# Mutations in an antibody Fv modelled against a Paenibacillus DUF4279 protein

The target is a DUF4279 domain-containing protein from Paenibacillus, possibly one domain of a longer chain.

Target sequence: MKKTNVMVEFIITGDELNPNMVTEKLEMIPHHNWLKGDAIPGKSLTRKDSCWIISTGYEESLDINEQLEKMINRLSKKTNVLKEIKAMYNLDFLFAIIVNVENNEKPSMYFDSRFIEFTNDIKSEFYIDLYIY

Starting Fv: VH: EVQLQESGPSLVKPSQTLSLTCSVTGDSVEDLLGSWIRKFPGNKLEYMGYIADEGITYYHPSLKSRISITRDTSKNQYYLQLNSVTTEDTATYYCASTARAVWGAGTTVTVSS VL: DIVLTQSPATLSVTPGDSVSLSCRASQSIRNVLHWYQQKSHESPRLLIKYATESVSGIPSRFSGSGSGTDFTLSINSVETEDFGMYFCQQSFTNPYTFGGGTKLEIK

The predicted pose of the binder on its target:
Amino acid sequence: MKKTNVMVEFIITGDELNPNMVTEKLEMIPHHNWLKGDAIPGKSLTRKDSCWIISTGYEESLDINEQLEKMINRLSKKTNVLKEIKAMYNLDFLFAIIVNVENNEKPSMYFDSRFIEFTNDIKSEFYIDLYIY
Amino acid sequence: EVQLQESGPSLVKPSQTLSLTCSVTGDSVEDLLGSWIRKFPGNKLEYMGYIADEGITYYHPSLKSRISITRDTSKNQYYLQLNSVTTEDTATYYCASTARAVWGAGTTVTVSS
Amino acid sequence: DIVLTQSPATLSVTPGDSVSLSCRASQSIRNVLHWYQQKSHESPRLLIKYATESVSGIPSRFSGSGSGTDFTLSINSVETEDFGMYFCQQSFTNPYTFGGGTKLEIK
């Protein structure tokens, strides 16, 4: 593993969210999900929220927009449903951008107008987890 | 709007494979969560499984060993195969998009020797 | 598996009566409960989604209530077109399950 890589996750959370409802409404299968109250593996704590996550997986990349575009392309058909369920069930949307920098090969990390407009349209937040090796 | 229509045989012999087709119009089959649901004599409904985006499937555990749900995007169809049928598989079979509140008209399949 | 128990099994009424149909889940399914109508020789028709949400094209005399384990479909002033079978269905967890149904019939 010697190449810079990027993963983008789209995350839906909510206290009363059932992940199967999100799957059904979006007609998309999550990579990860849990219910509020589920045990957290290896810990004595339980999940505080229900959660639904889709992911690009880790890919070799020198431009985070490659993964952001994949995620937006998949979600852009669902914008109206996303707005509906967010309002109805008081859900939170989040993009997680995970970057592993290898051998000082930093990826391009800028946010284009499509990403900005999309996240604003659905009222999503985002964060970057940057790991430098 | 989305429309669904089942097609396939109305009679299948025990131990054979039941094969049904759901034809989709009004949207691409790859953009919908396509379900198969059956109604037994006596008005009992069973959710058999689905095929979703990326081709991901879910099958009812009691059927998992003999069910297959697939799709063909070029024909805009998705399919049910149920292997090794018995008379207990006699039912009306529906394809449905429950998320869009759309059901096919249903097709009655009798399993009889 | 989540068992949905519908009651009564049969409900005989006169057009104009108001009725309530019950669905009870074996464990909490929050609000992830849907109501369907099925008339003879027709496919199921969605009436109420997520316990209380109205569906476009469904007469306003149909309404849903409840959460957790106890759910009710109400029909205010039953019309002759309403006779048939009514099913609840949960999509809270796999496998998705249906209730056994309530038959609404003319008295």

The site combines helical residues, including Asn20, Glu24 and Arg74, with a loop from Glu27 to Pro30 and the strand residue His31. Antibody residues carry H: (heavy) or L: (light) and are numbered sequentially along each chain; unprefixed residues belong to the target. All structures and binding outcomes here are computed predictions, not measurements. Each round modifies the working design, the best so far, and is compared with it.

## Round 1: H:I56R

H:I56R outperforms the starting design in silico and is carried forward. In CDR-H2, H:Ile56 contacts only Ile29. Arginine keeps that packing, reaches His31 and hydrogen bonds to the Pro30 backbone. Its length and polar tip probably suit a loop offering both nonpolar surface and backbone carbonyls.

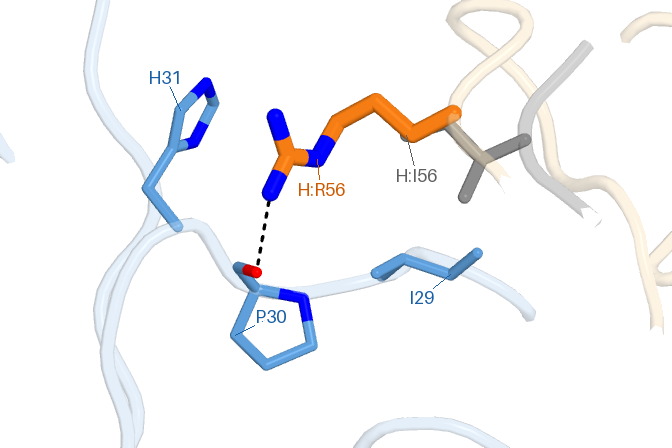
H:I56R beside Ile29, Pro30 and His31, with the old side chain gray, the new one orange and target residues blue. The close-ups each come from a single predicted structure, whose polar contacts are dashed; the description keeps to bonds found in a majority of the models.

## Round 2: H:D31N

H:D31N performs on a par with the working design in silico and is not adopted. The CDR-H1 aspartate forms a salt bridge with Lys77. Asparagine substitutes a hydrogen bond and adds another, through its backbone, to Lys78, so neutral polar contacts appear sufficient here.

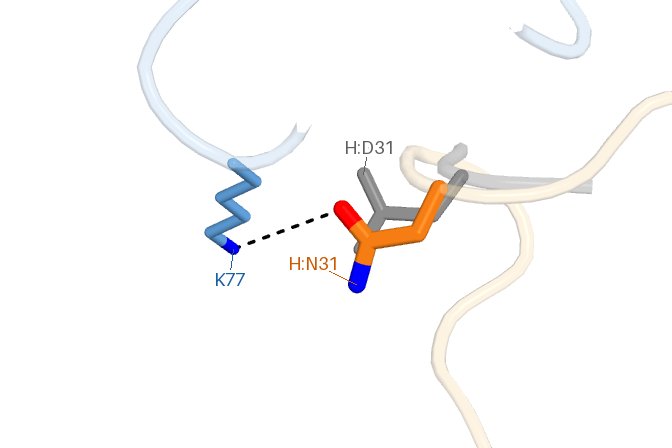
H:D31N with Lys77.

## Round 3: H:I51V/H:A52L/H:A99L

H:I51V/H:A52L/H:A99L underperforms severely in silico and is discarded. Beforehand, H:Ile51 grazes Ile29, H:Ala52 rests against it, and H:Ala99 in CDR-H3 lies against Glu24 and Glu27. The mutant cannot be placed reliably on the target. Leucines may crowd spaces that fit alanine, but no single mutation can be blamed.

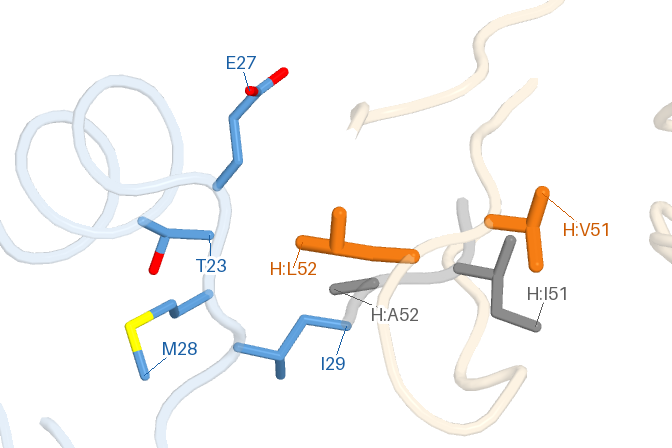
H:A52L and H:I51V with Thr23, Glu27, Met28 and Ile29.

## Round 4: L:Y96N

With L:Y96N, the Fv outperforms the working design in silico and replaces it. The CDR-L3 tyrosine packs against Asn20 and hydrogen bonds to Glu24, whereas asparagine only brushes Asn20. A backbone hydrogen bond to Asn20 passes from L:Phe92 to L:Ser91, and L:Tyr50 gains contact with Lys25. Removing the ring may let the light chain settle better, though the contacts do not clearly explain the gain.

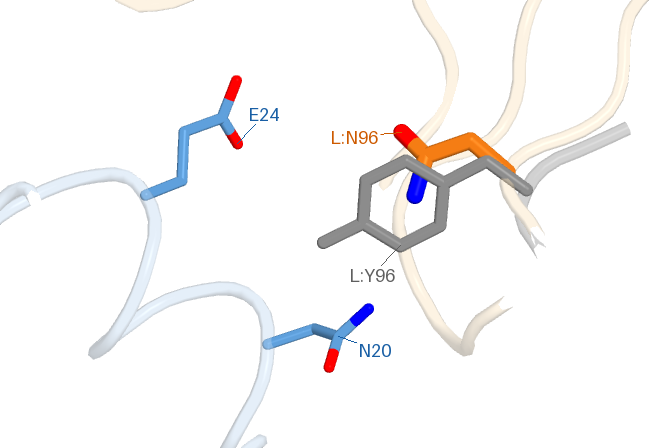
L:Y96N with Asn20 and Glu24.

## Round 5: H:S97T/L:V32I/L:N94Y

The combination H:S97T/L:V32I/L:N94Y underperforms by a wide margin in silico and is dropped. In CDR-L3, L:Tyr94 packs against Asn20 where asparagine forms a hydrogen bond. L:Ile32 in CDR-L1 meets Asn18 more fully than valine does, while H:Thr97 in CDR-H3 loses serine's faint contact with Glu27. The L:Tyr50 hydrogen bond to Glu24 also disappears. Added packing may be a poor exchange for hydrogen bonds on this polar patch.

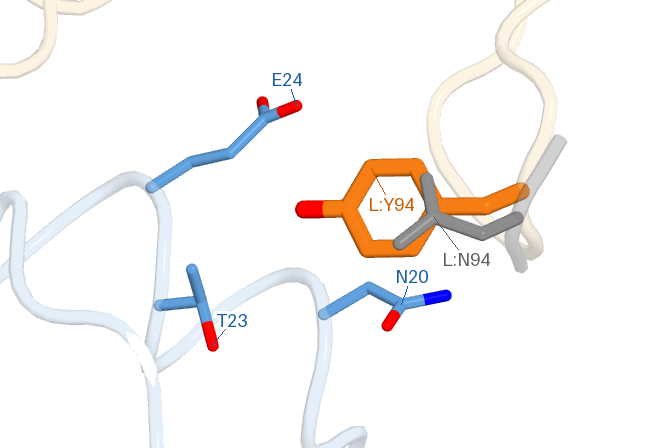
L:N94Y with Asn20, Thr23 and Glu24.

## Round 6: H:A52E/H:D53F/L:N94H

In silico, H:A52E/H:D53F/L:N94H underperforms heavily and is not kept. H:Asp53 in CDR-H2 pairs with Arg74 and hydrogen bonds to the Ile29 backbone; phenylalanine does neither, merely lying against Met28 and Arg74. H:Glu52 puts a charge against nonpolar Ile29, and L:His94 loses the hydrogen bond to Asn20. Any of these could contribute.

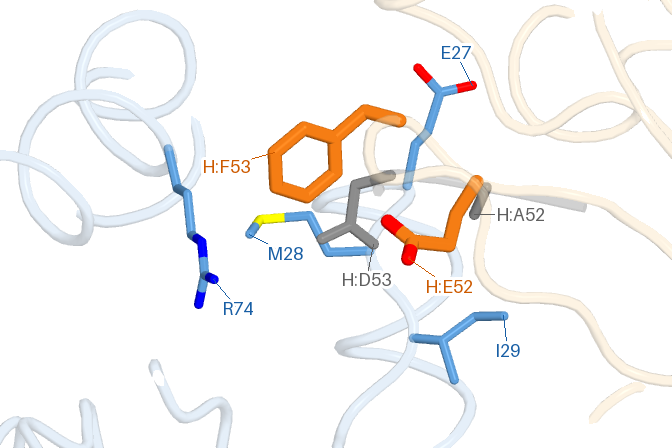
H:D53F and H:A52E with Glu27, Met28, Ile29 and Arg74.

## Round 7: H:A52G

H:A52G roughly matches the working design in silico, which therefore stands. Without the alanine methyl group, position 52 hardly reaches Ile29, but H:Leu33 now contacts that residue and may compensate.

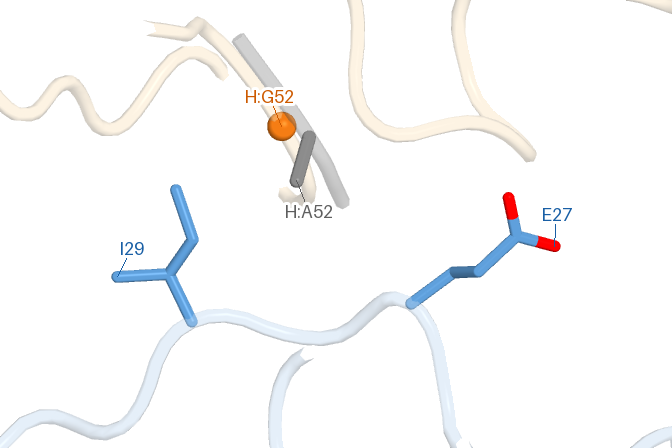
H:A52G with Glu27 and Ile29.

## Round 8: H:R56K/L:Y50K/L:F92W

H:R56K/L:Y50K/L:F92W strongly underperforms in silico and is set aside. H:Lys56 loses arginine's hydrogen bonds to the Ile29 and Pro30 backbone and sits near Arg74. In CDR-L2, L:Tyr50 packs against Met21 and Lys25 and hydrogen bonds to Glu24; lysine trades these for a bond to Tyr89 and a position close to Lys25. L:Trp92 preserves phenylalanine's contacts with Asn18. Lost bonds and like-charge repulsion at the two lysines are plausible causes.

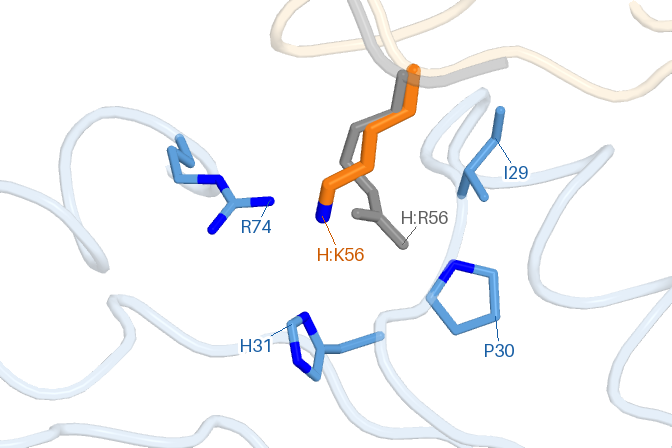
H:R56K with Ile29, Pro30, His31 and Arg74.

## Round 9: H:A52L/H:R56T/H:R100T

The H:A52L/H:R56T/H:R100T variant underperforms drastically in silico and is abandoned. No dependable binding orientation emerges. The threonines remove the arginine that grips the Ile29–His31 segment and the CDR-H3 arginine that forms a salt bridge with Glu27. Leucine again replaces alanine beside Ile29, as in round 3, which suggests crowding without isolating it.

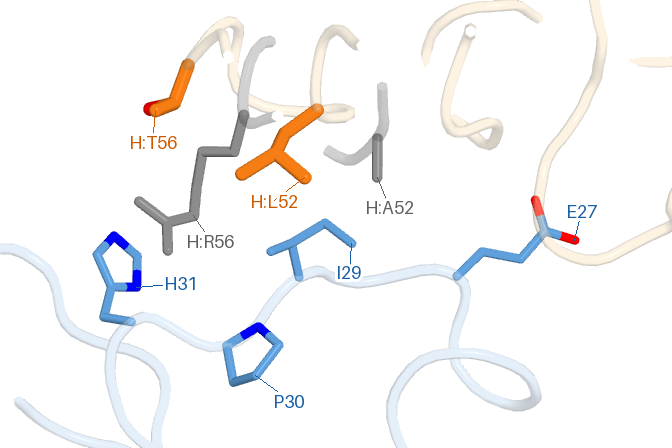
H:R56T and H:A52L with Glu27, Ile29, Pro30 and His31.

## Round 10: H:E54D

H:E54D makes little difference in silico and is not retained in this round. The shorter CDR-H2 acid keeps both the packing and the salt bridge with Arg74, suggesting that either length serves. Nearby, H:Asp53 loses its Met28 and Ile29 contacts, and H:Arg56 comes close to Arg74, without evident net cost.

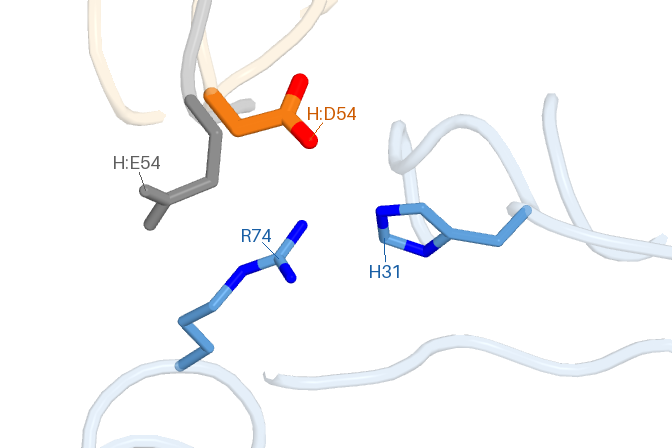
H:E54D with His31 and Arg74.

## Round 11: H:L33P

H:L33P underperforms sharply in silico, so leucine stays. H:Leu33 in CDR-H1 lies against Thr23 and Glu27 and hydrogen bonds to Glu27 through its backbone. Proline contacts Glu27 and Ile29 but has no amide hydrogen to donate, and that bond is lost. The Fv shifts, and H:Arg56 loses its Ile29 packing and its bond to Pro30. The leucine backbone probably helps anchor the heavy chain.

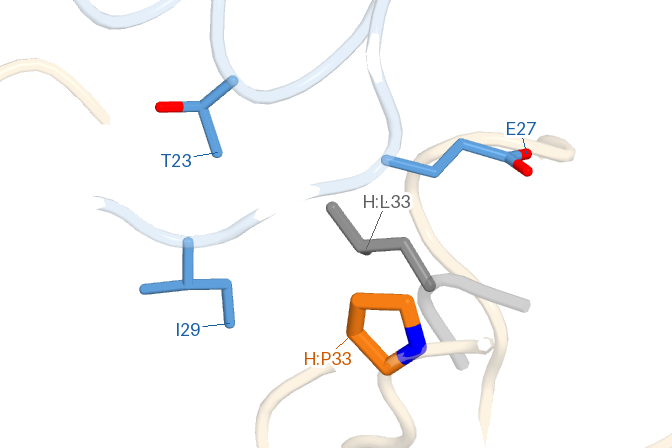
H:L33P with Thr23, Glu27 and Ile29.

## Round 12: H:L32I

H:L32I ties approximately with the working design in silico and is not taken up. Both isomers only skim Glu27, consistent with a minor interface role for this CDR-H1 side chain. A new contact between H:Ala99 and Glu24 brings no clear benefit.

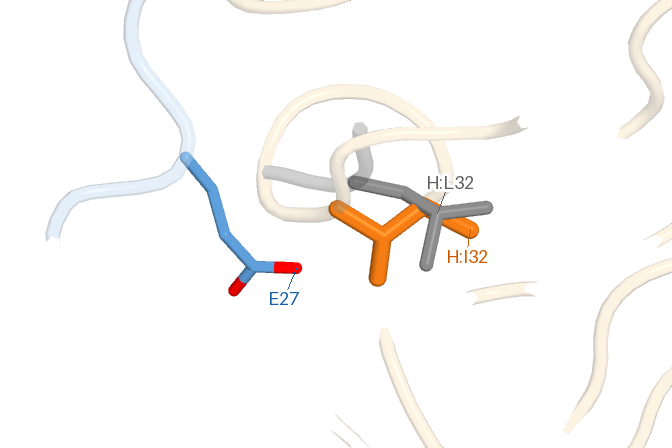
H:L32I with Glu27.

## Round 13: H:R56K

On its own, H:R56K underperforms in silico, and arginine remains. Lysine keeps the packing and backbone hydrogen bond at Ile29 but loses Pro30 and His31. Since the charge is unchanged, arginine's advantage likely comes from its broad guanidinium group, which can bridge neighbouring carbonyls.

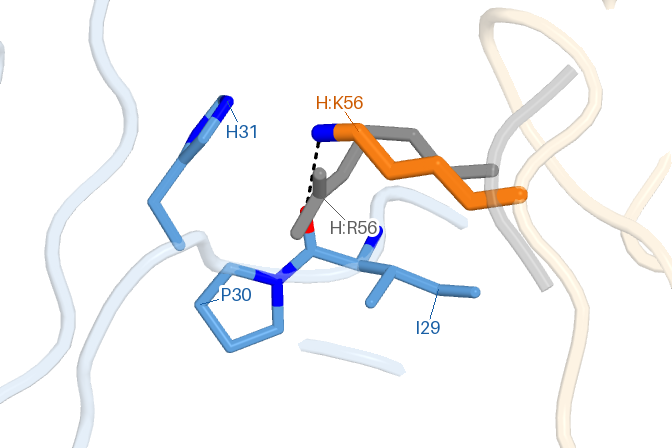
H:R56K with Ile29, Pro30 and His31.

## Round 14: H:D53A

The H:D53A mutant underperforms in silico and is not kept. Alanine gives up the Arg74 salt bridge, Met28 packing and Ile29 hydrogen bond, gaining a backbone-to-backbone bond with Glu27. H:Glu54 also loses its salt bridge, so neither acid position now pairs with Arg74. New neighbouring contacts with Met28 and Lys78 apparently fail to compensate.

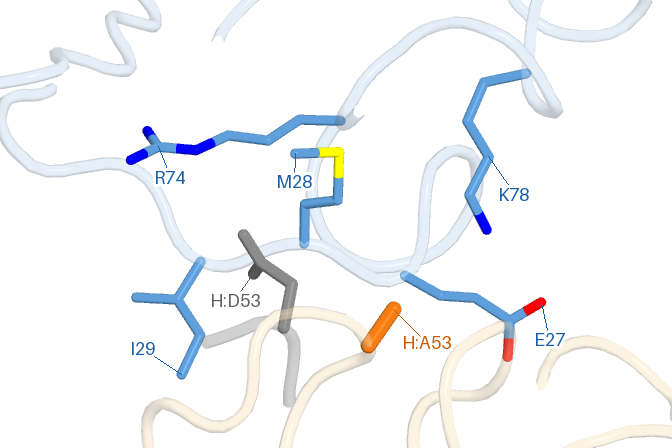
H:D53A with Glu27, Met28, Ile29, Arg74 and Lys78.

## Round 15: H:G34L/H:A52G/H:E54D

H:G34L/H:A52G/H:E54D outperforms the working design in silico and is adopted. H:Gly52 relinquishes most of its contact with Ile29, which H:Leu33 picks up. H:Asp54 keeps the Arg74 salt bridge, while H:Asp53 loses its bond to Ile29. Position 34 in CDR-H1 has no persistent target contact as glycine or leucine. Because the other two mutations are individually neutral, leucine may support the loop from within, but it is never tested alone and the contacts leave the gain unexplained.

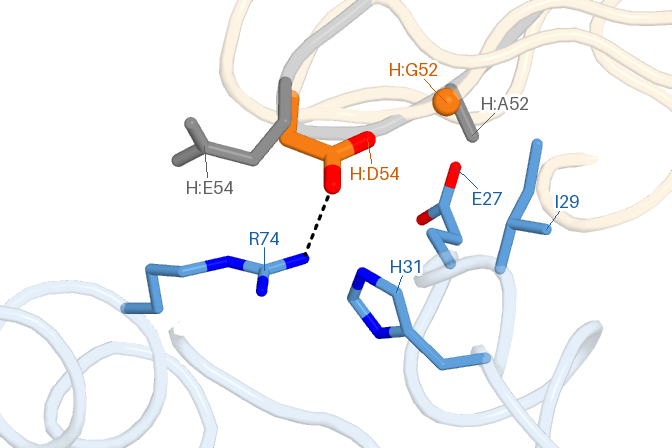
H:E54D and H:A52G with Glu27, Ile29, His31 and Arg74.

## The resulting design

The best design carries H:G34L/H:A52G/H:E54D/H:I56R/L:Y96N. It far outperforms the starting Fv in silico, with a confidently predicted interface.

Final Fv: VH: EVQLQESGPSLVKPSQTLSLTCSVTGDSVEDLLLSWIRKFPGNKLEYMGYIGDDGRTYYHPSLKSRISITRDTSKNQYYLQLNSVTTEDTATYYCASTARAVWGAGTTVTVSS VL: DIVLTQSPATLSVTPGDSVSLSCRASQSIRNVLHWYQQKSHESPRLLIKYATESVSGIPSRFSGSGSGTDFTLSINSVETEDFGMYFCQQSFTNPNTFGGGTKLEIK

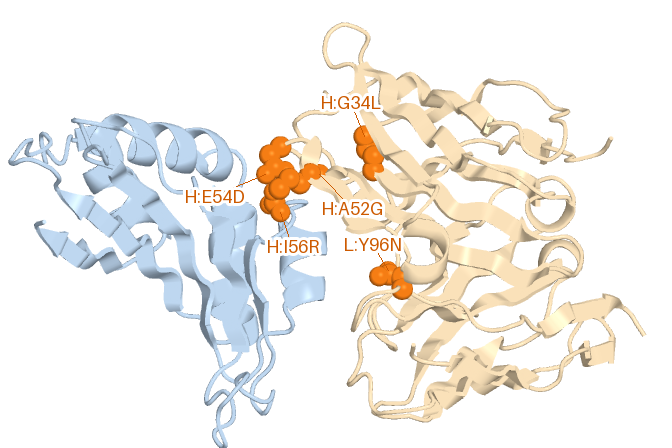
The whole final complex, with the target pale blue, the binder pale orange and side chains that differ from the start as orange spheres.

## What the target wants from a binder

The predictions favor a heavy chain that engages the Glu27–His31 segment and Arg74. Position 56 prefers arginine to isoleucine or lysine, and position 33 prefers leucine, with its backbone bond to Glu27, to proline. Arg74 is best met by H:Asp53 and either acid at 54. Position 52 accepts alanine or glycine, and position 31 aspartate or asparagine. H:Arg100 pairs with Glu27, though its contribution is not isolated.

On the light chain, the models favor asparagine over tyrosine at 96. L:Tyr50 and L:Ser91 hydrogen bond to Glu24, L:Ser91 also to Asn20, and L:Phe92 covers Asn18 and Leu35.

The predictions argue most directly against proline at heavy position 33 and removal of the acid at 53. Larger residues at heavy 52, rings at light 94 and lysine at light 50 also warrant caution, although each is tested only within poorly performing combinations.